Biochemist: The target is a cytosolic protein from an Acholeplasmataceae bacterium, or possibly one domain of it: MMRFSDYFRNDFETSDNHYLPELRTRYYRCRNEAAMEQVLNVAKAENAKIRDVNDVHNEIFFETPKYSCIATVISPTLTETAVDFKVTTNKLLPMGAGRKIIMRLYEMLNQKLPFKGVGLYK

The starting binder is an antibody Fv: VH: EVHLVESGGALVKPGGSLKLSCAASGFTVSDFVMSWVRQTPDKRLEWVATISVNDGSAYYPDSVKGQFTISRDNAKNTLYLQMSSLKSEDTAMYYCSIDDHEIGNYWGQGTSVTVSS VL: DVLMTQTPLSLPVSLGDQASISCKSSQSLLDDDGDSTLEWYLQKPGQSPKLLVYKASNRESGVPDRFSGSGSGTDFTLKISRVEAEDLGTYYCFQAINGRPAFGGGTKLEIK

This is the structural model for those sequences.
């Protein structure tokens, strides 16, 4: 459940043990390359500009006029891939909006990739 | 354990300035959203400032915007409220507070500001 | 600005009574999830305020279950099922929707 202080944050990120269940890391039954591709497609669906694709660190940096996002795409196994998001909003969005942005990004990924679970490596 | 101690309250003439301090222990001030809330003599509570974590963005009600400045000193683990152009309606007990899902919600004991000629 | 109106201003009770405190806002407090961003605080005599309830009905850790928040949108109620001596003091509702925090005027819970 969000608290008063969460409405005065302009950054939100996911993790396996996040106290908000909707912000826990999501895992998909796919190869790393497939998840990277679908993150790029999600960014395009958001009308975002891709600023960097870093194959060494498995990160995609994209932004819109209202927020920036770093997606991290890590594969513990060949066929299991985690996607994490860090979203930073600017003053054009209400405080706390980053949570709903992450939820929307994950919902699009769940429609494009075979969902496995959340928070699997706490 | 979380502990907040406000200080710097004083008797000040109208038009004067004052800087309040909130010394924090049990957590690092730069990691958390923190606020100042005042209680006027009629016991009404009024939020007067909030500072965010990432870029230190500050938020104020219209009633004190341009008059008050919230800030922090990470080396001293201290939150501040700089007040200027003080008026009699600024007379209040000033509390600092923290809210967090893990730490909880805590207020200090307050520091008293009186603006009187 | 959101105006927060509490009633009654003073609520005299006997220990063991049920108490009910009302808070009404001039605007809806619903956030994007449909949750009402309404909090209840208790300030005991000589103390700073302490959070009792957040998001209208969620008790903060360590708050006894005799405290119960309800309501949605603009109309909210805090109930105390059996008032104890440590419950005496002034109750405030509070909201921060859209970055515009505001407290209600307070309700003093006191012994008859």
């Amino acid at each position: 459940m969000m608290r008063f202080s969460d409405y005065f944050r302009n950054d939100f990120e996911t993790s396996d043990n996040h106290y908000l269940p909707e912000l826990r890391t999501r895992y998909y039954r796919c190869r790393n390359e497939a998840a990277m591709e679908q993150v790029l497609n999600v960014a395009k669906a958001e009308n975002a500009k891709i600023r960097d694709v870093n194959d060494v660190h498995n990160e995609i940096f994209f932004e819109t006029p209202k927020y920036s996002c770093i997606a991290t795409v890590i594969s513990p196994t060949l066929t299991e891939t985690a996607v994490d998001f860090k979203v930073t909003t600017n003053k054009l969005l209400p405080m706390g909006a980053g949570r709903k942005i992450i939820m929307r990004l994950y919902e699009m990924l769940n429609q494009k990739l075979p969902f496995k679970g959340v928070g699997l490596y706490k | 354990e979380v502990h907040l101690v406000e200080s710097g309250g004083a008797l000040v003439k109208p038009g004067g300035s004052l800087k309040l301090s909130c010394a924090a222990s049990g957590f690092t001030v730069s990691d958390f959203v923190m606020s100042w809330v005042r209680q006027t003599p009629d016991k009404r509570l009024e939020w007067v400032a909030t500072i965010s974590v990432n870029d230190g963005s500050a938020y104020y009600p219209d009633s004190v915007k341009g008059q008050f400045t919230i800030s922090r000193d990470n080396a001293k683990n201290t939150l501040y409220l700089q007040m200027s152009s003080l008026k009699s309606e600024d007379t209040a007990m000033y509390y600092c507070s923290i809210d967090d899902h893990e730490i909880g919600n805590y207020w200090g004991q307050g520091t008293s500001v009186t603006v009187s000629s | 600005d959101v105006l927060m109106t509490q009633t009654p201003l003073s609520l005299p009770v006997s220990l063991g009574d049920q108490a009910s405190i009302s808070c009404k806002s001039s605007q809806s407090l619903l956030d994007d999830d449909g949750d009402s961003t309404l909090e209840w605080y208790l300030q005991k005599p000589g103390q700073s305020p302490k959070l009792l309830v957040y998001k209208a009905s969620n008790r903060e850790s360590g708050v006894p279950d005799r405290f119960s928040g309800s309501g949605s949108g603009t109309d909210f109620t805090l109930k105390i099922s059996r008032v104890e001596a440590e419950d005496l003091g002034t109750y405030y509702c509070f909201q921060a929707i859209n970055g515009r925090p505001a407290f209600g005027g307070g309700t003093k819970l006191e012994i008859k």

Where do they meet?

Structural biologist: Mainly at the target's N-terminal stretch, where a helix presents Phe4, Ser5, Tyr7 and Phe8, flanked by Arg3, Arg9 and Asp11. Antibody residues are labelled heavy or light and numbered sequentially along each chain; all others are the target's. Every structure and outcome here is computed, with no experimental confirmation. Each mutant is compared with the template, the best design so far.

Biochemist: Do threonine in place of heavy Ala58 and leucine in place of light Ala96 leave binding intact?

Structural biologist: Yes, and predicted binding improves, so this becomes the template. In CDR-L3, alanine touches Phe4, while the longer leucine also reaches Tyr7. Hydrophobic bulk plausibly suits these rings. Heavy position 58 makes no lasting contact either way, though neither substitution is tested alone.

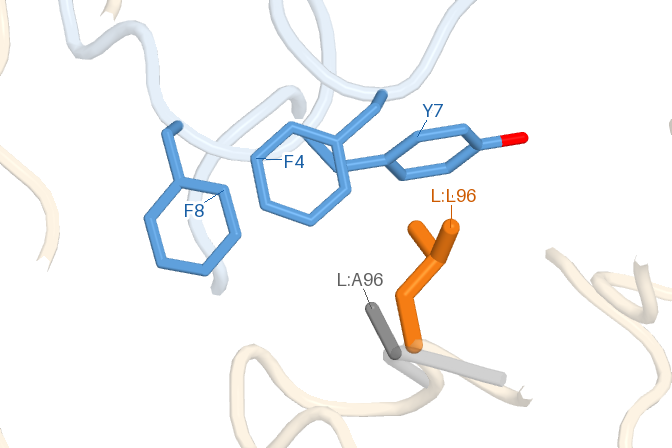
Leucine in place of light Ala96 by Phe4, Tyr7 and Phe8, with the old side chain gray, the new orange and target residues blue. Dashes in these pictures mark polar contacts in a single prediction; the text counts only contacts that most of the models share.

Biochemist: Would a mutant with tyrosine in place of heavy Asp100 and glycine in place of light Thr37 bind better or worse?

Structural biologist: Far worse, by prediction. The CDR-H3 aspartate hydrogen-bonds to Ser5, whereas tyrosine only grazes Arg3, Ser5 and Arg9. Glycine gives up threonine's packing against Tyr7. Either loss could matter.

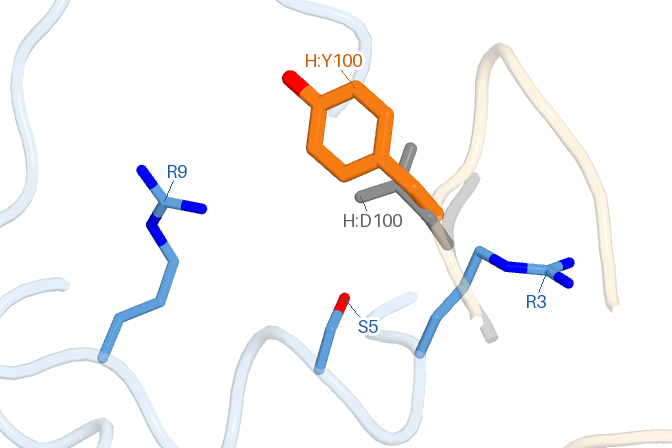
Tyrosine in place of heavy Asp100, with Arg3, Ser5 and Arg9.

Biochemist: Does that same tyrosine, with glycine in place of heavy Ser35, compromise recognition?

Structural biologist: Yes, predicted recognition suffers badly, and no reliable complex emerges. The serine only brushes Phe4, so suspicion falls on losing heavy Asp100, as both tyrosine mutants do.

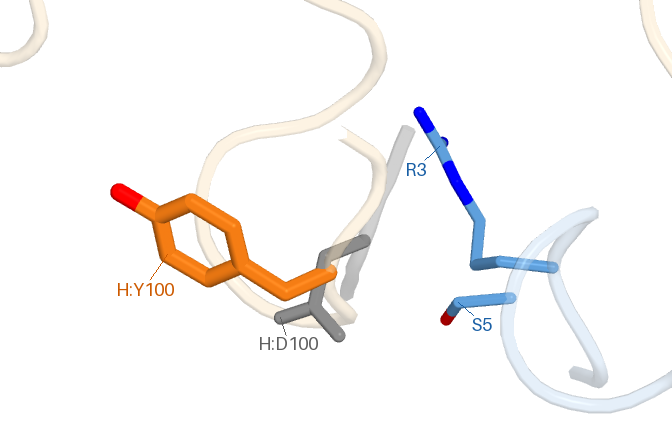
Tyrosine in place of heavy Asp100, overlaid on the earlier pose with Arg3 and Ser5.

Biochemist: Do serine in place of heavy Asp55 and arginine in place of light Pro101 leave binding intact?

Structural biologist: No, predicted binding is severely impaired and the placement is uncertain. The aspartate scarcely meets Asn10, but the proline sits against Phe4 and Phe8. A long, charged side chain probably fits poorly there.

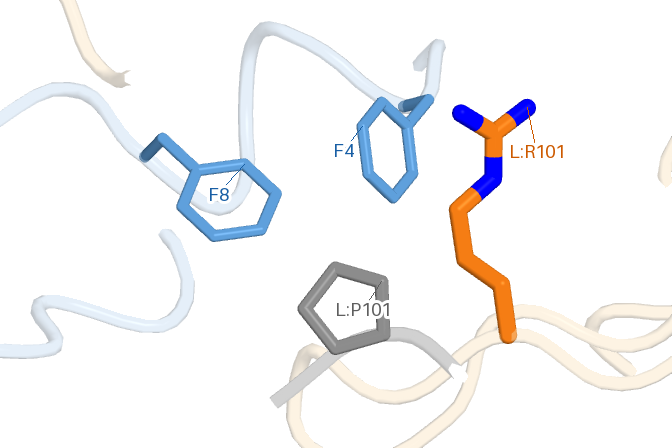
Arginine in place of light Pro101, with Phe4 and Phe8.

Biochemist: Would isoleucine in place of heavy Val33 bind better or worse?

Structural biologist: Neither; the prediction is about the same. This CDR-H1 residue keeps Ser5 and Phe8 and now reaches Arg9. The extra carbon seems tolerated without benefit, so valine stays.

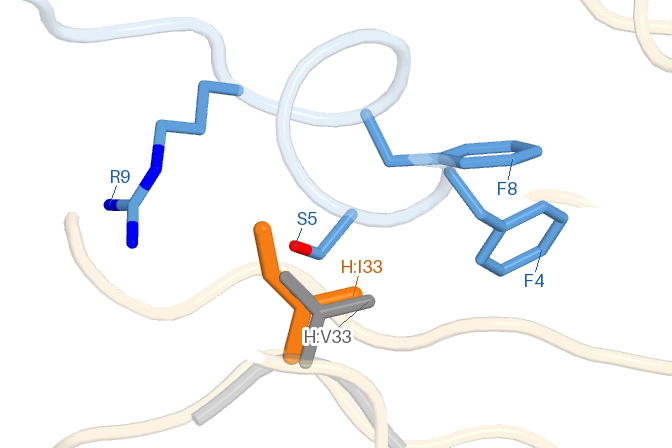
Isoleucine in place of heavy Val33, with Phe4, Ser5, Phe8 and Arg9.

Biochemist: Does phenylalanine in place of heavy Gly104 compromise recognition?

Structural biologist: Yes, severely in the prediction, with no dependable pose. Glycine's faint contact with Arg3 doesn't explain that. Perhaps CDR-H3 needs its flexibility or lacks room for a ring.

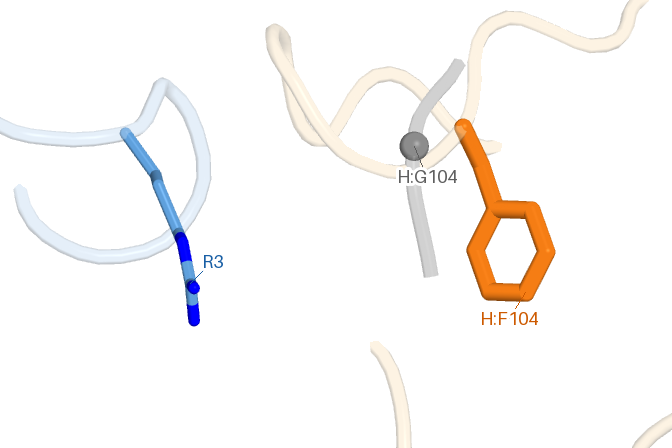
Phenylalanine in place of heavy Gly104, with Arg3.

Biochemist: Do arginine in place of light Asp32 and aspartate in place of light Asn58 leave binding intact?

Structural biologist: No, predicted binding weakens. Arginine still lies against Lys100, but now sets positive charge beside positive charge. Light position 58 loses Met1, and light Lys55 loses Tyr7. Repulsion may be only part of the cost.

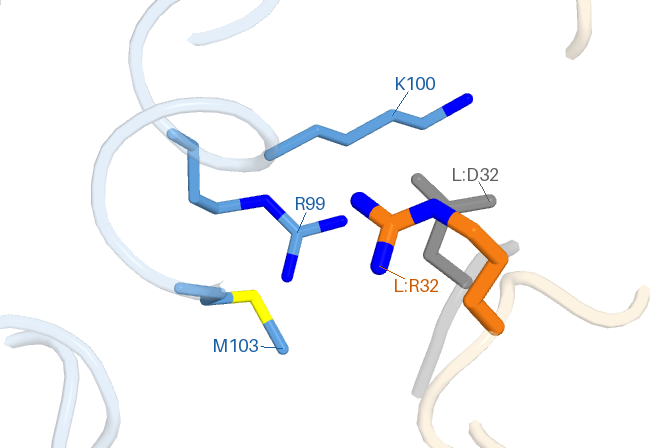
Arginine in place of light Asp32, with Arg99, Lys100 and Met103, the old binder overlaid on the new pose.

Biochemist: Would glutamine in place of heavy Val33, with phenylalanine in place of heavy Thr50, bind better or worse?

Structural biologist: It is predicted to be much worse. Glutamine keeps Ser5 and gains Arg9 but loses Phe8. Phenylalanine keeps threonine's Phe8 contact and adds Ser5, while heavy Ser52 loses its hydrogen bond to Phe8's backbone. Added polarity or crowding may disturb the fit around that ring.

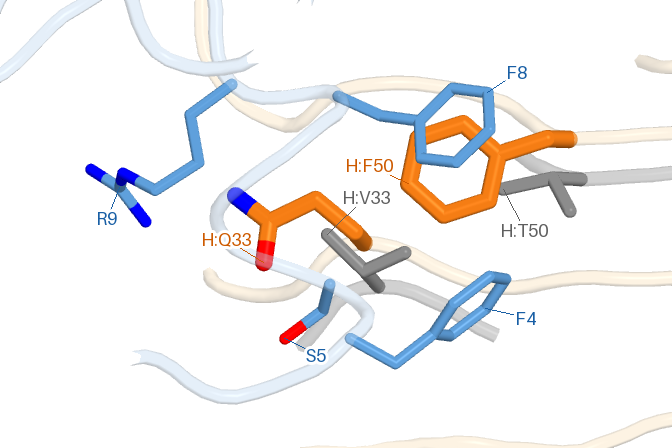
Glutamine in place of heavy Val33 and phenylalanine in place of heavy Thr50, with Phe4, Ser5, Phe8 and Arg9.

Biochemist: Do alanine in place of heavy Ser35 and arginine in place of heavy Asn54 compromise recognition?

Structural biologist: Yes, predicted recognition declines. Alanine meets Phe4 more fully, and arginine adds a salt bridge to asparagine's contact with Asp11. However, it also approaches the positive Lys86, and light Lys55 loses Tyr7. Those costs may outweigh the gains.

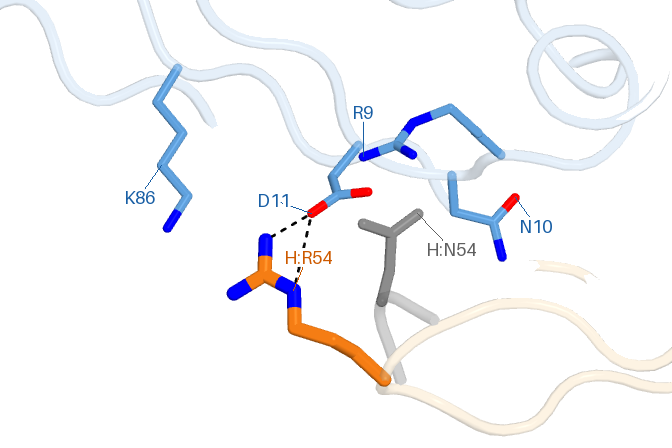
Arginine in place of heavy Asn54, with Arg9, Asn10, Asp11 and Lys86.

Biochemist: Do threonine in place of heavy Val53 and glycine in place of heavy Ser57 leave binding intact?

Structural biologist: Yes, predicted binding strengthens, and both enter the template. In CDR-H2, valine only skims Arg9, whereas the similarly shaped threonine has a hydroxyl and hydrogen-bonds to Asp11. Heavy Asn54 now bonds to Asp11 too. Glycine sheds marginal contacts with Asn10 and Lys91. The new bonds are the likeliest explanation, though glycine may contribute.

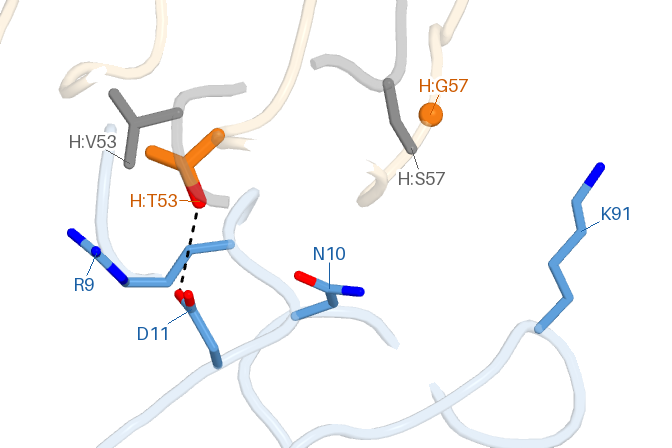
Threonine in place of heavy Val53 and glycine in place of heavy Ser57, with Arg9, Asn10, Asp11 and Lys91.

Biochemist: Would lysine in place of light Asp33 bind better or worse?

Structural biologist: Better, by prediction, making it the template. This CDR-L1 position trades salt bridges with Arg99 and Lys100 for one with Glu22, and packs against Glu22 and Met2. Heavy Val33 also gains Phe4 and Arg9, and heavy Ser52 bonds to Asn10's backbone, suggesting the whole antibody seats more snugly.

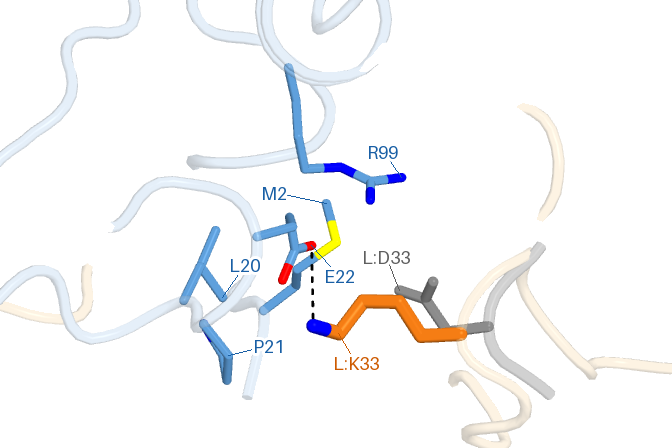
Lysine in place of light Asp33, with Met2, Leu20, Pro21, Glu22 and Arg99, the old binder overlaid on the new pose.

Biochemist: Do aspartate in place of light Lys33 and asparagine in place of light Asp35 compromise recognition?

Structural biologist: Yes, recognition is predicted to fall. Aspartate recovers Arg99 and Lys100 but sits near the negative Glu22, and those heavy-chain gains vanish. Light position 35 hardly reaches Met1 either way, so the reversal probably dominates.

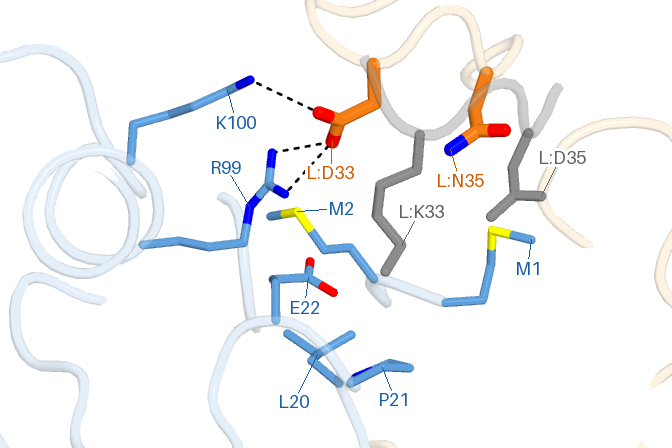
Aspartate in place of light Lys33 and asparagine in place of light Asp35, with Met1, Met2, Glu22, Arg99 and Lys100.

Biochemist: Does glycine in place of heavy Asp100 leave binding intact?

Structural biologist: No, predicted binding drops sharply, leaving no trustworthy pose. In this template the aspartate rests on Ser5 and forms a salt bridge with Arg9. Glycine supplies no charge and may loosen the loop. This lone substitution shows that the position matters in itself.

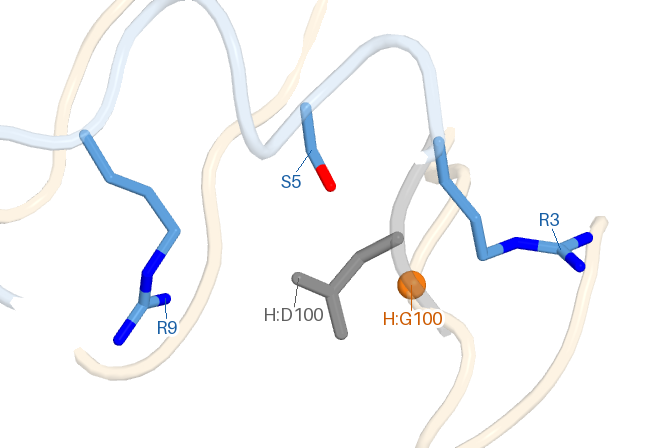
Glycine in place of heavy Asp100, with Arg3, Ser5 and Arg9.

Biochemist: Would isoleucine in place of heavy Asn54 bind better or worse?

Structural biologist: Neither; predicted binding is similar, and asparagine stays. Isoleucine loses the Asp11 hydrogen bond and only brushes Asn10. That bond seems dispensable, perhaps because heavy Thr53 also holds Asp11.

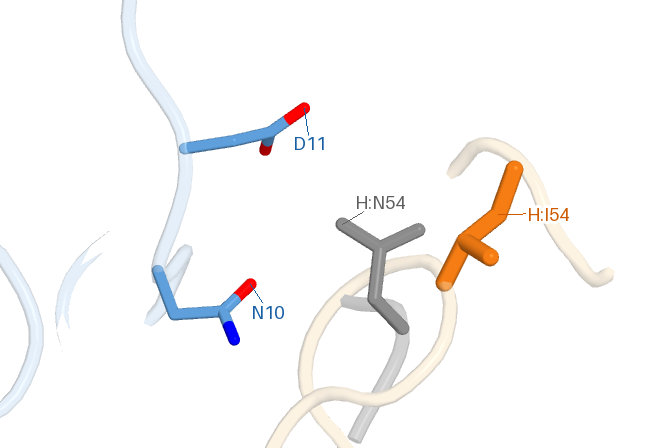
Isoleucine in place of heavy Asn54, with Asn10 and Asp11.

Biochemist: Do valine in place of heavy Thr53 and asparagine in place of heavy Asp100 compromise recognition?

Structural biologist: Yes, modelled recognition weakens. Valine keeps the Arg9 packing but loses threonine's hydrogen bonds to Asn10 and Asp11. Neutral asparagine forfeits the Arg9 salt bridge and just grazes Arg3 and Ser5. Both preserve shape while changing polar chemistry, and their costs can't be separated.

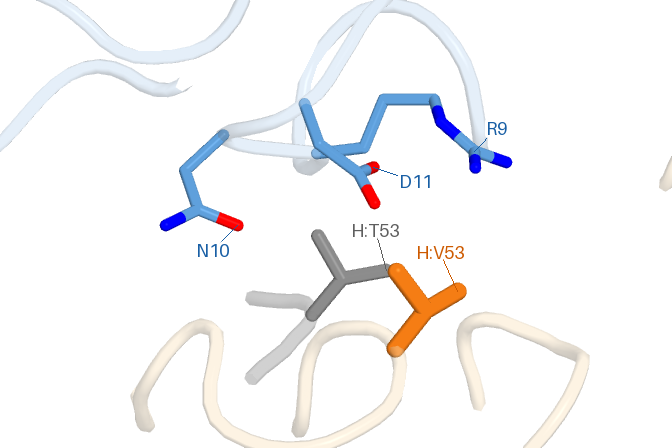
Valine in place of heavy Thr53, with Arg9, Asn10 and Asp11.

Biochemist: Does tryptophan in place of heavy Tyr59 leave binding intact?

Structural biologist: Yes, predicted binding is essentially untouched. Tryptophan keeps Phe8 but loses Met95, so either ring apparently serves. Tyrosine stays.

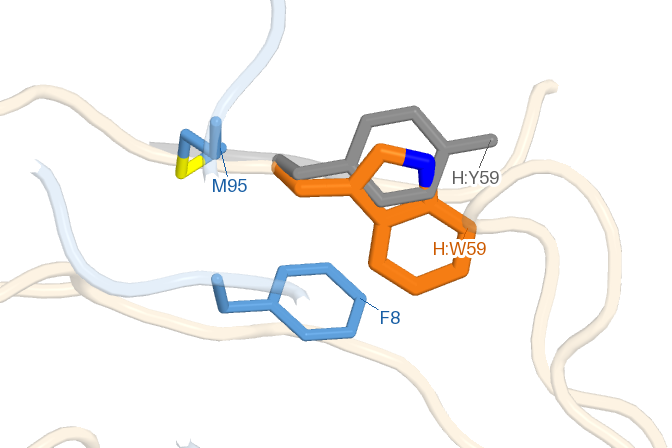
Tryptophan in place of heavy Tyr59, with Phe8 and Met95.

Biochemist: Which design is best overall?

Structural biologist: The one carrying heavy Thr53, Gly57 and Thr58 with light Lys33 and Leu96. Its modelled interface is confident, and it is predicted to bind far better than the start: VH: EVHLVESGGALVKPGGSLKLSCAASGFTVSDFVMSWVRQTPDKRLEWVATISTNDGGTYYPDSVKGQFTISRDNAKNTLYLQMSSLKSEDTAMYYCSIDDHEIGNYWGQGTSVTVSS VL: DVLMTQTPLSLPVSLGDQASISCKSSQSLLDDKGDSTLEWYLQKPGQSPKLLVYKASNRESGVPDRFSGSGSGTDFTLKISRVEAEDLGTYYCFQLINGRPAFGGGTKLEIK

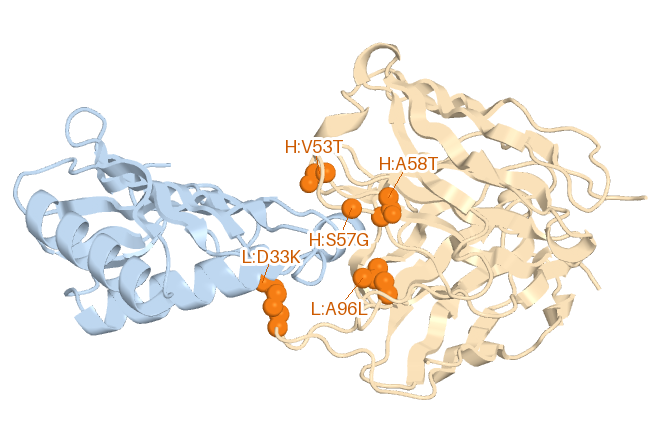
The final complex, target pale blue and binder pale orange, with side chains that differ from the start as orange spheres.

Biochemist: So what does this target want from a binder?

Structural biologist: The predictions favor a close, largely hydrophobic fit around Phe4, Tyr7 and Phe8: light Leu96 and Pro101, valine or isoleucine at heavy 33, a compact heavy Thr50 and an aromatic at heavy 59.

Around that core, they favor heavy Asp99 and Asp100 facing Arg3, Ser5 and Arg9, and a hydroxyl at heavy 53 for Asn10 and Asp11. In CDR-L1, they prefer an acid at light 32 beside Arg99 and Lys100, but lysine at light 33 for Glu22.

They argue most clearly against removing heavy Asp100 or putting a bulky ring at heavy 104. Judging only from paired substitutions, they also discourage polar or oversized replacements against Phe8, and arginine close to Lys86 or Lys100.